The target is a peptidase from an Actinomycetes bacterium, possibly a single domain: MVLHISAQFVAEIWDEAEAAHPDEACGVIAGAIGTDSPTRHIPMVNAAHSPTFYEFESGDLLRLYREFDDRDEEPVVIYHSHTSTEAHPSRTDIAYASEPGAHYVLVSTREEIASRSEFRSFRIIDGVVTEEEVVIT

The starting antibody Fv (chains H: and L:, each numbered sequentially; unprefixed residues are the target's): VH: EVQLVESGGGLVQPGGSLRLSCAASGFTFDLLMMNWVRQAPGKGLEWVSWIRGDGELTYYADSVKGRFTISRDNAKNSLSLQMNSLRDEDTAVYYCARVKMFFLQLYIDVWGQGTTVTVSS VL: DIQMTQSPSSVSASVGDRVTITCRASQGISRFVAWYQQKPGKAPKFLIYAASRLLSGVPSRFSGSGSGTDFTLTISSLQPEDFATYYCLQALEDPRTFGGGTKVEIK

Computed backbone of the complex, before any changes:
Amino acid sequence: MVLHISAQFVAEIWDEAEAAHPDEACGVIAGAIGTDSPTRHIPMVNAAHSPTFYEFESGDLLRLYREFDDRDEEPVVIYHSHTSTEAHPSRTDIAYASEPGAHYVLVSTREEIASRSEFRSFRIIDGVVTEEEVVIT
Amino acid sequence: EVQLVESGGGLVQPGGSLRLSCAASGFTFDLLMMNWVRQAPGKGLEWVSWIRGDGELTYYADSVKGRFTISRDNAKNSLSLQMNSLRDEDTAVYYCARVKMFFLQLYIDVWGQGTTVTVSS
Amino acid sequence: DIQMTQSPSSVSASVGDRVTITCRASQGISRFVAWYQQKPGKAPKFLIYAASRLLSGVPSRFSGSGSGTDFTLTISSLQPEDFATYYCLQALEDPRTFGGGTKVEIK
């Protein structure tokens, strides 16, 4: 299992995670249906305003999926940041996850913010977490 | 295997009280939002209430607000519904239900088998 | 609150028939619709999320479509085990609201 993701998107995710610290950042990278190719980055506001949890507001979700419908897109990457723990899905992230086709991307700002050392991607299938290789293109 | 088992249903007079319980197993109960949904005899499904995984936030349908209290005991993997000031229209099968996140939104994915509450005058 | 109007209330069909059930939302809800199957005396079973996405283990004869306000559940070739009541649910916002149900009866 491999995630192919542009260096630009990686940098944008880190910029958001650093800007949101000490709260979690979250967002989506969309791609054309069935391609498994992240092509459009959609940063989102964490409605929970929390260092340990994220959620989306219904209005933002409505807008997001109208755009998906208009563009024949789907979420390819679902990402969020951790602020005091490693870049690995938490017990809560695993418990809620039910999109086996999505790449769950985590970054962590627990180290030096500028270090950008923890950027990881996972599949979560029936509560089983499998880390995958990230290939930056 | 995920299981939700409701109990505590029974016959009660109008104005009375009942406490429903739901025993959960096979998943990380303390992390997930839980719901009560009811179905009156021969009728459709009606959402009643939810409680966040940490127990700190709750929400109620207008038809039960002020009379019903949802709670959870995460140490015992138990969800509860305290029903006070019961009315004839509260007669229903009550389902315990959990949610999961699909495409960034929460959906009810697993239901218990239900427990029957009958409010008869 | 978002209202879900489901039709028809019941349908009689033969094994092998194509059955179509519709739901209409009182306002645009994108694809935030779930479908549930309920057999008599049993709890509902989750079939479809996000209007068109089948849960693992749901037979491929079930399909969902729609976005915005109009949604459809289709059974392409009705089987005897599909005798049940079907409900839609809007999943955009609280309070979550169900359609009134469609009872599918096998002739």
């Amino acid at each position: 299992m491999v995630l192919h993701i542009s260096a630009q998107f990686v940098a944008e995710i880190w910029d958001e995670a650093e800007a949101a610290h000490p709260d979690e950042a979250c967002g989506v990278i969309a791609g054309a249906i069935g391609t498994d190719s992240p092509t459009r980055h959609i940063p989102m506001v964490n409605a929970a305003h929390s260092p340990t949890f994220y959620e989306f507001e219904s209005g933002d979700l409505l807008r997001l999926y109208r755009e998906f419908d208009d563009r024949d897109e789907e979420p390819v990457v679902i990402y969020h940041s951790h602020t005091s723990t490693e870049a690995h899905p938490s017990r809560t992230d695993i418990a809620y996850a039910s999109e086996p086709g999505a790449h769950y991307v985590l970054v962590s700002t627990r180290e030096e913010i500028a270090s950008r050392s923890e950027f990881r991607s996972f599949r979560i299938i029936d509560g089983v977490v499998t880390e995958e290789e990230v290939v930056i293109t | 295997e995920v299981q939700l088992v409701e109990s505590g249903g029974g016959l009660v007079q109008p104005g009375g009280s009942l406490r429903l319980s739901c025993a959960a197993s096979g998943f990380t109960f303390d992390l997930l939002m839980m719901n009560w949904v009811r179905q009156a005899p021969g009728k459709g499904l009606e959402w009643v209430s939810w409680i966040r995984g940490d127990g700190e936030l709750t929400y109620y349908a207008d038809s039960v607000k002020g009379r019903f209290t949802i709670s959870r005991d995460n140490a015992k993997n138990s969800l509860s519904l305290q029903m006070n000031s019961l009315r004839d229209e509260d007669t229903a099968v009550y389902y315990c239900a959990r949610v999961k996140m699909f495409f960034l939104q929460l959906y009810i994915d697993v239901w218990g088998q239900g427990t029957t509450v009958t409010v008869s005058s | 609150d978002i209202q879900m109007t489901q039709s028809p209330s019941s349908v009689s069909a033969s094994v092998g028939d194509r059955v179509t059930i519709t739901c209409r939302a009182s306002q645009g809800i994108s694809r935030f619709v779930a479908w549930y199957q309920q057999k008599p005396g049993k709890a509902p079973k989750f079939l479809i999320y996000a209007a068109s996405r089948l849960l693992s283990g749901v037979p491929s004869r079930f399909s969902g479509s729609g976005s915005g306000t109009d949604f459809t559940l289709t059974i392409s070739s009705l089987q005897p085990e599909d005798f049940a009541t079907y409900y839609c649910l809007q999943a955009l916002e609280d309070p979550r609201t169900f359609g009134g149900g469609t009872k599918v009866e096998i002739k």

All structures and outcomes here are computed predictions, not measurements.

Problem: H:T28 grazes R91 and A95, H:K100 hydrogen-bonds to the A95 and A97 backbone, and L:L92 rests on S58 and L62. How does a mutant with H:T28Q, H:K100N and L:L92S fare?

Solution: The modelled interface deteriorates, so the starting design remains the parent. No reliable pose emerges, leaving no contacts to explain the result.

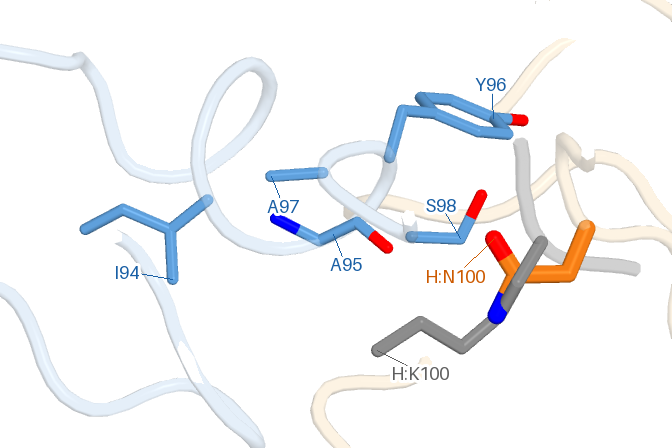
H:K100N beside A95, Y96 and A97, with the old side chain gray, the new one orange and the target blue. Only one of the repeated predictions is pictured each time, with dashes for its possible hydrogen bonds; the text counts only contacts that most of the models share.

Problem: H:L32 packs against A95 and Y96, along the loop that H:K100 bonds to. What follows from H:L32N with H:K100V?

Solution: The pair is predicted to be damaging. The antibody cannot be placed confidently, so a poorer grip on this loop is only a guess.

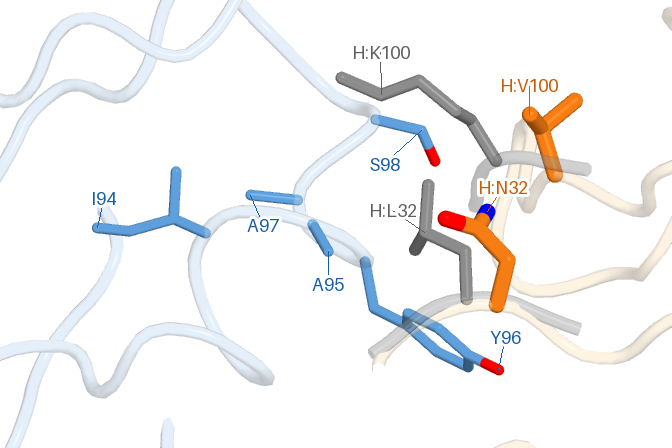
H:K100V and H:L32N along the loop from I94 to S98.

Problem: L:S30 skims L62, Y65, R66 and D69. What if L:S30I accompanies H:K100V, which removes the loop-binding lysine?

Solution: The modelled interface deteriorates, again with an uncertain pose. Suspicion falls on the recurring loss of H:K100, but none of these mutants isolates it.

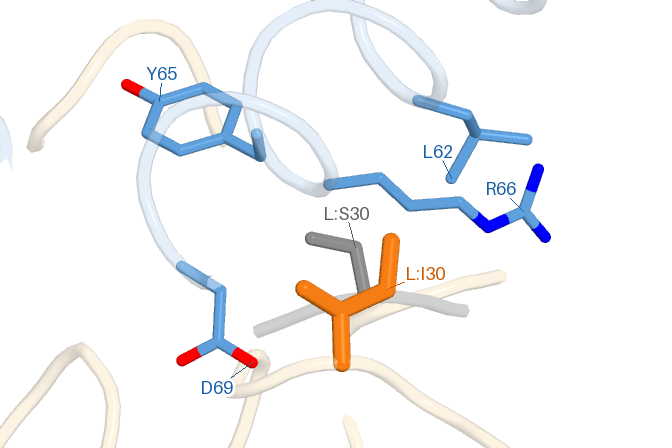
L:S30I near L62, Y65, R66 and D69.

Problem: Besides its backbone bonds, H:K100 lies against Y96 and S98. What does H:K100F do alone?

Solution: It is predicted to be tolerated, and the parent stays. The ring touches S98, while the lysine's bonds and the H:M101 backbone bond to Y96 disappear. Those bonds therefore seem dispensable here.

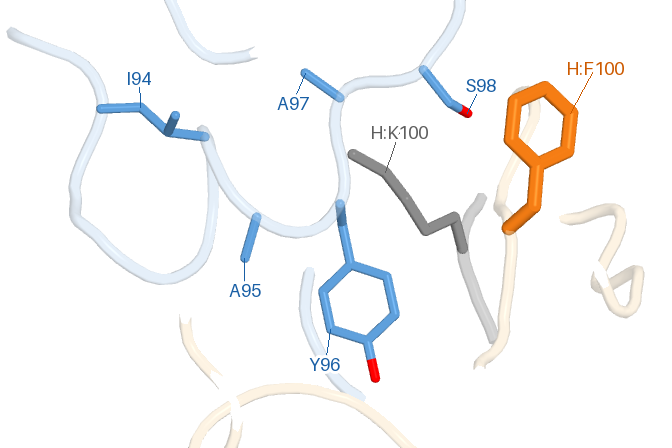
H:K100F beside A95, Y96, A97 and S98.

Problem: H:L31 contacts R91, T92 and A95, and H:Q105 leans on L61. How do H:L31V and H:Q105V perform together?

Solution: The modelled interface improves greatly, and this mutant becomes the parent. H:V31 retains R91 and T92, and H:V105 retains L61. Nonpolar valine plausibly suits that leucine better than glutamine does, although either change could be responsible.

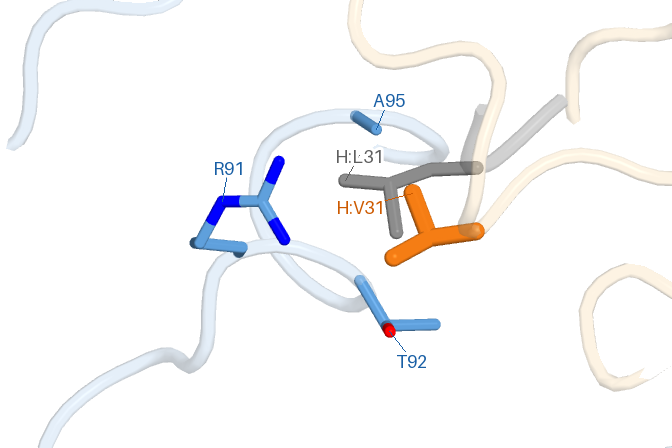
H:L31V beside R91, T92 and A95.

Problem: H:F103 bonds through its backbone to Y65 and E99, H:L104 sits among V28, F56 and I78, and L:I29 brushes L62. What comes of H:F103Y, H:L104M and L:I29L?

Solution: The modelled interface holds level, and the changes are not kept. H:Y103 gains P75 but loses the E99 bond, H:M104 trades I78 for L61, and L:L29 stays peripheral. These conservative changes may simply redistribute the packing.

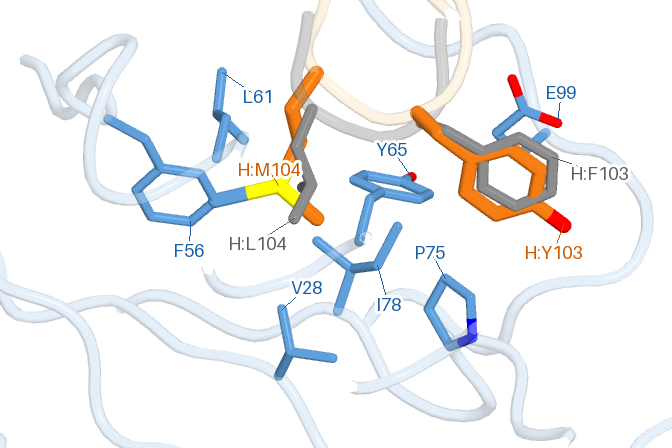
H:L104M and H:F103Y among V28, F56, L61, Y65 and P75.

Problem: H:D30 forms a salt bridge with R91, H:K100 bonds to the A95 backbone, and L:E93 bonds to S58. What is the effect of H:D30M, H:K100R and L:E93K?

Solution: Together they are predicted to be damaging. H:M30 hardly reaches R91, while H:R100 and L:K93 merely rest against S98 and S58, respectively. Losing the salt bridge is one plausible cause.

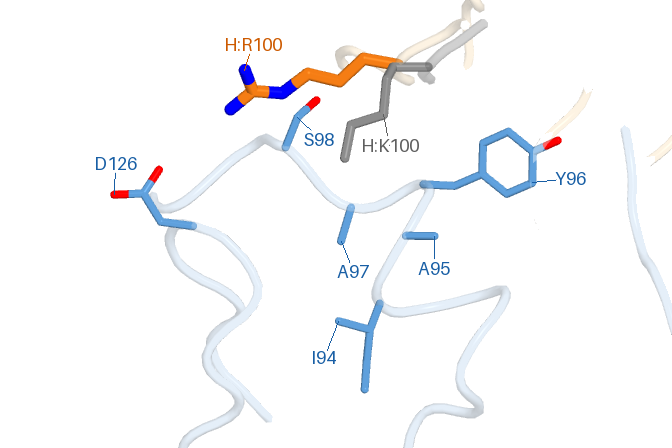
H:K100R near A95, S98 and D126.

Problem: H:F102 touches S98, L:R31 contacts Y65 and pairs with D69, and L:F32 covers L61, L62 and Y65. Where do H:F102Y, L:R31K and L:F32I lead?

Solution: The combination is predicted to be advantageous and becomes the parent. H:Y102 keeps S98, L:K31 keeps the salt bridge, and L:I32 keeps L61 and Y65. H:V105 now reaches Y65 too, perhaps because isoleucine leaves more room along the helix, but no change is isolated.

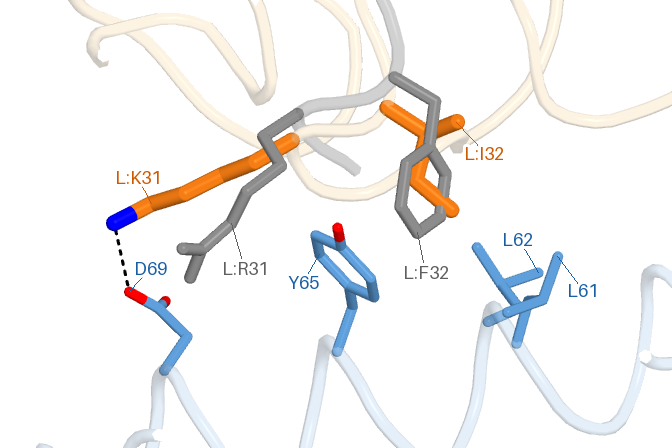
L:F32I and L:R31K against L61, L62, Y65 and D69.

Problem: H:R52 makes only glancing contact with A48. Does H:R52I matter?

Solution: The modelled interface is essentially unchanged, so arginine stays. Isoleucine meets F53, but contacts with S98 and V28 lapse elsewhere, possibly offsetting the gain.

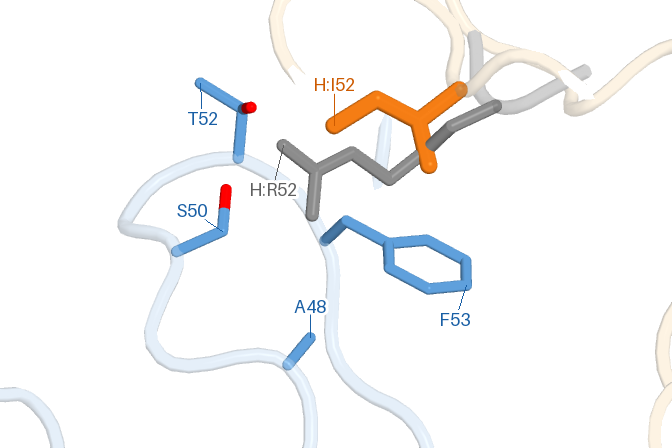
H:R52I near A48, S50, T52 and F53.

Problem: The H:F103 ring lies against Y65, F68, E74 and P75. What does H:F103Y do by itself?

Solution: Tyrosine is predicted to be tolerated but is not carried forward. The backbone bonds and all packing except that with E74 persist, suggesting that the hydroxyl adds little.

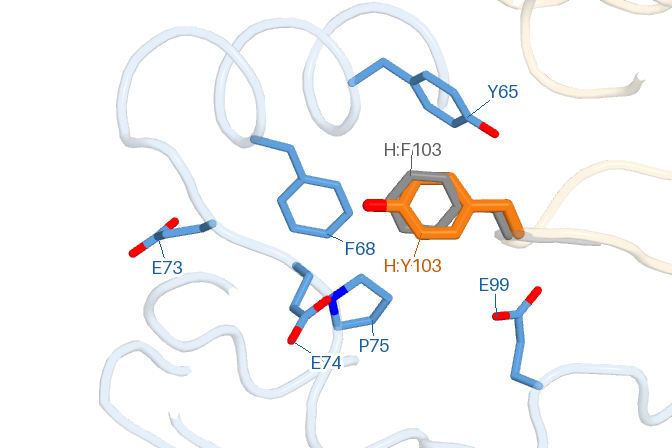
H:F103Y among Y65, F68, E74 and P75.

Problem: H:R52 grazes A48, while L:K31 touches Y65 and pairs with D69. How does the parent respond to H:R52M with L:K31V?

Solution: Its modelled interface deteriorates. H:M52 finds no stable partner, and L:V31 keeps Y65 without the salt bridge. Since H:52 accepts isoleucine, the missing charge at L:31 is the likelier cause.

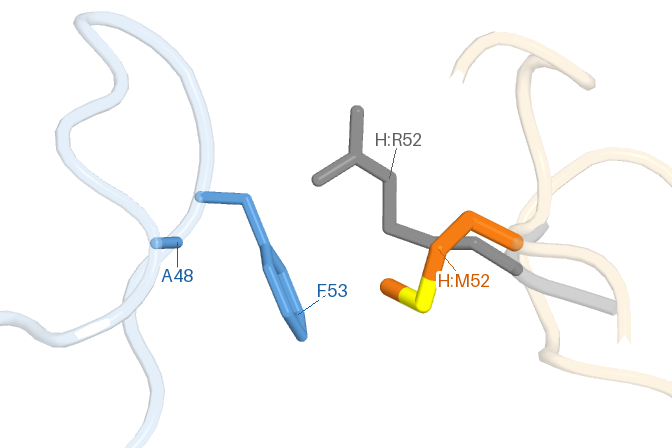
H:R52M near A48 and F53.

Problem: H:F103 combines ring packing on Y65, F68, E74 and P75 with backbone bonds to Y65 and E99. What happens with H:F103I?

Solution: The modelled interface improves, giving a new parent. Isoleucine keeps the backbone bonds and the packing against Y65 and P75. Elsewhere, H:V31 gains a backbone bond to Y96, H:D54 meets F53, and H:L104 trades I78 for M44. A smaller side chain may let the loops settle more favorably.

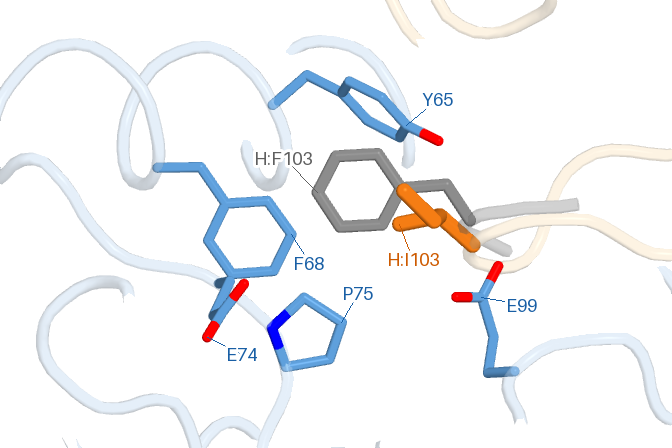
H:F103I among Y65, F68, P75 and E99.

Problem: H:V99 brushes Y96, L:K31 pairs with D69, and L:L92 contacts S58, L61 and L62. What results from H:V99N, L:K31Y and L:L92Y?

Solution: This mutant is predicted to be severely damaging. H:N99 still only brushes Y96, L:Y31 contacts Y65 and R66 and hydrogen-bonds to D69, and L:Y92 keeps only S58. The lost salt bridge and leucine packing may both contribute.

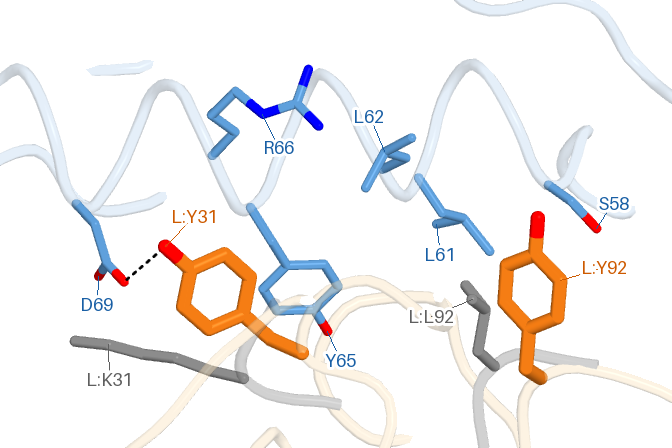
L:K31Y and L:L92Y near S58, L62, Y65 and D69.

Problem: H:M101 nestles against Y54, F56 and Y96, and H:I103 against Y65 and P75. How do H:M101R and H:I103F fare?

Solution: The modelled interface deteriorates. H:R101 bonds to the Y54 backbone but loses F56 and the backbone bond to Y96, while H:F103 regains F68. Restoring phenylalanine undoes an earlier gain, so any cost of placing a charge among these aromatics remains uncertain.

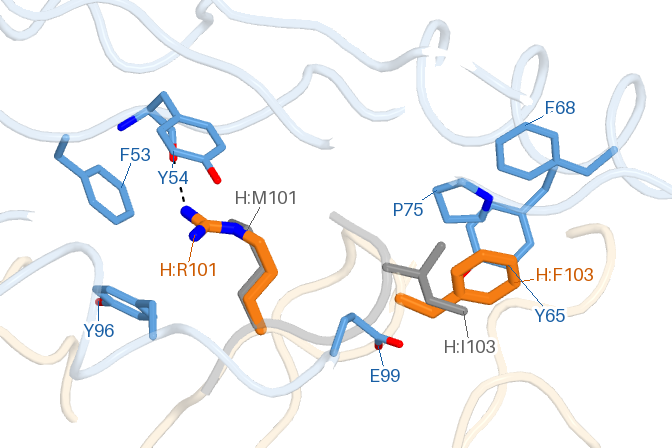
H:I103F and H:M101R near Y54, Y65, P75 and Y96.

Problem: H:L104 sits among V28, M44 and F56, and L:I32 touches L61 and Y65. What do H:L104Y and L:I32F bring?

Solution: These changes are predicted to be damaging. H:Y104 adds Y54, L64, I78 and a bond to the G27 backbone, and L:F32 keeps the same partners. However, H:V31 and H:K100 lose contacts with Y96, so the added bulk may displace neighboring loops.

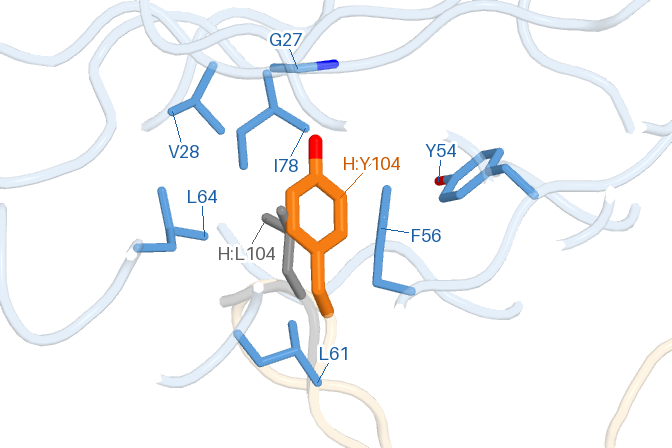
H:L104Y among G27, V28, F56, L64 and I78.

Problem: H:V31 touches T92 and bonds through its backbone to Y96, while H:R52 now rests on F53. What about H:V31S with H:R52F?

Solution: With both, the modelled interface deteriorates. H:S31 hydrogen-bonds to T92 but loses Y96, and H:F52 contacts A48 and F53. L:D94 also approaches the like-charged E55, so repulsion may add to the cost of the lost bond.

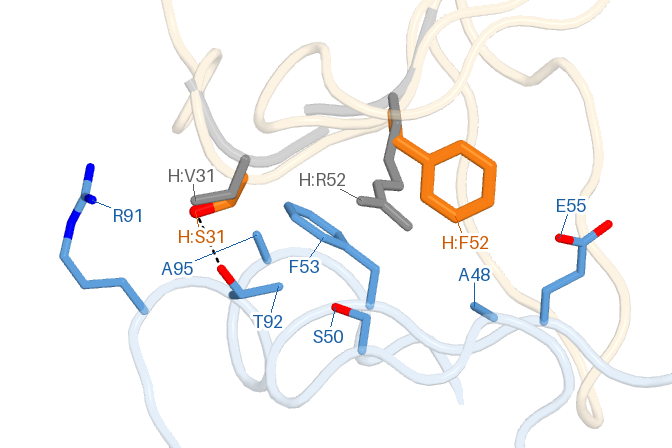
H:V31S and H:R52F near A48, F53, E55 and T92.

The best design carries H:L31V, H:F102Y, H:F103I, H:Q105V, L:R31K and L:F32I, and its confidently modelled interface improves greatly on the start: VH: EVQLVESGGGLVQPGGSLRLSCAASGFTFDVLMMNWVRQAPGKGLEWVSWIRGDGELTYYADSVKGRFTISRDNAKNSLSLQMNSLRDEDTAVYYCARVKMYILVLYIDVWGQGTTVTVSS VL: DIQMTQSPSSVSASVGDRVTITCRASQGISKIVAWYQQKPGKAPKFLIYAASRLLSGVPSRFSGSGSGTDFTLTISSLQPEDFATYYCLQALEDPRTFGGGTKVEIK

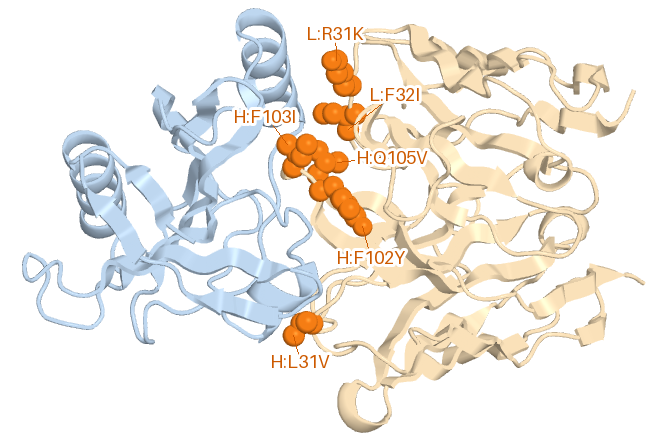
The final complex, with the target pale blue, the binder pale orange and the changed side chains as orange spheres.

Against this target, the predictions favor a largely hydrophobic heavy-chain CDR3 with moderately sized side chains: H:M101 against Y54, F56 and Y96, H:I103 against Y65 and P75, H:L104 among V28, M44 and F56, and H:V105 against L61 and Y65. Isoleucine over phenylalanine at H:103 is the only gain traced to a single change. Aliphatic L:I32 and L:L92 cover the helix around L61, and heavy-chain backbone bonds hold Y96.

They also favor complementary charges, with an acid at H:30 facing R91 and a base at L:31 facing D69. H:52 and H:100 allow some latitude, accepting isoleucine and phenylalanine, respectively. On the less certain evidence of combined changes, the predictions argue against removing either salt bridge, shortening H:100, or placing bulky aromatics at H:104, L:32 or L:92, even when new contacts appear.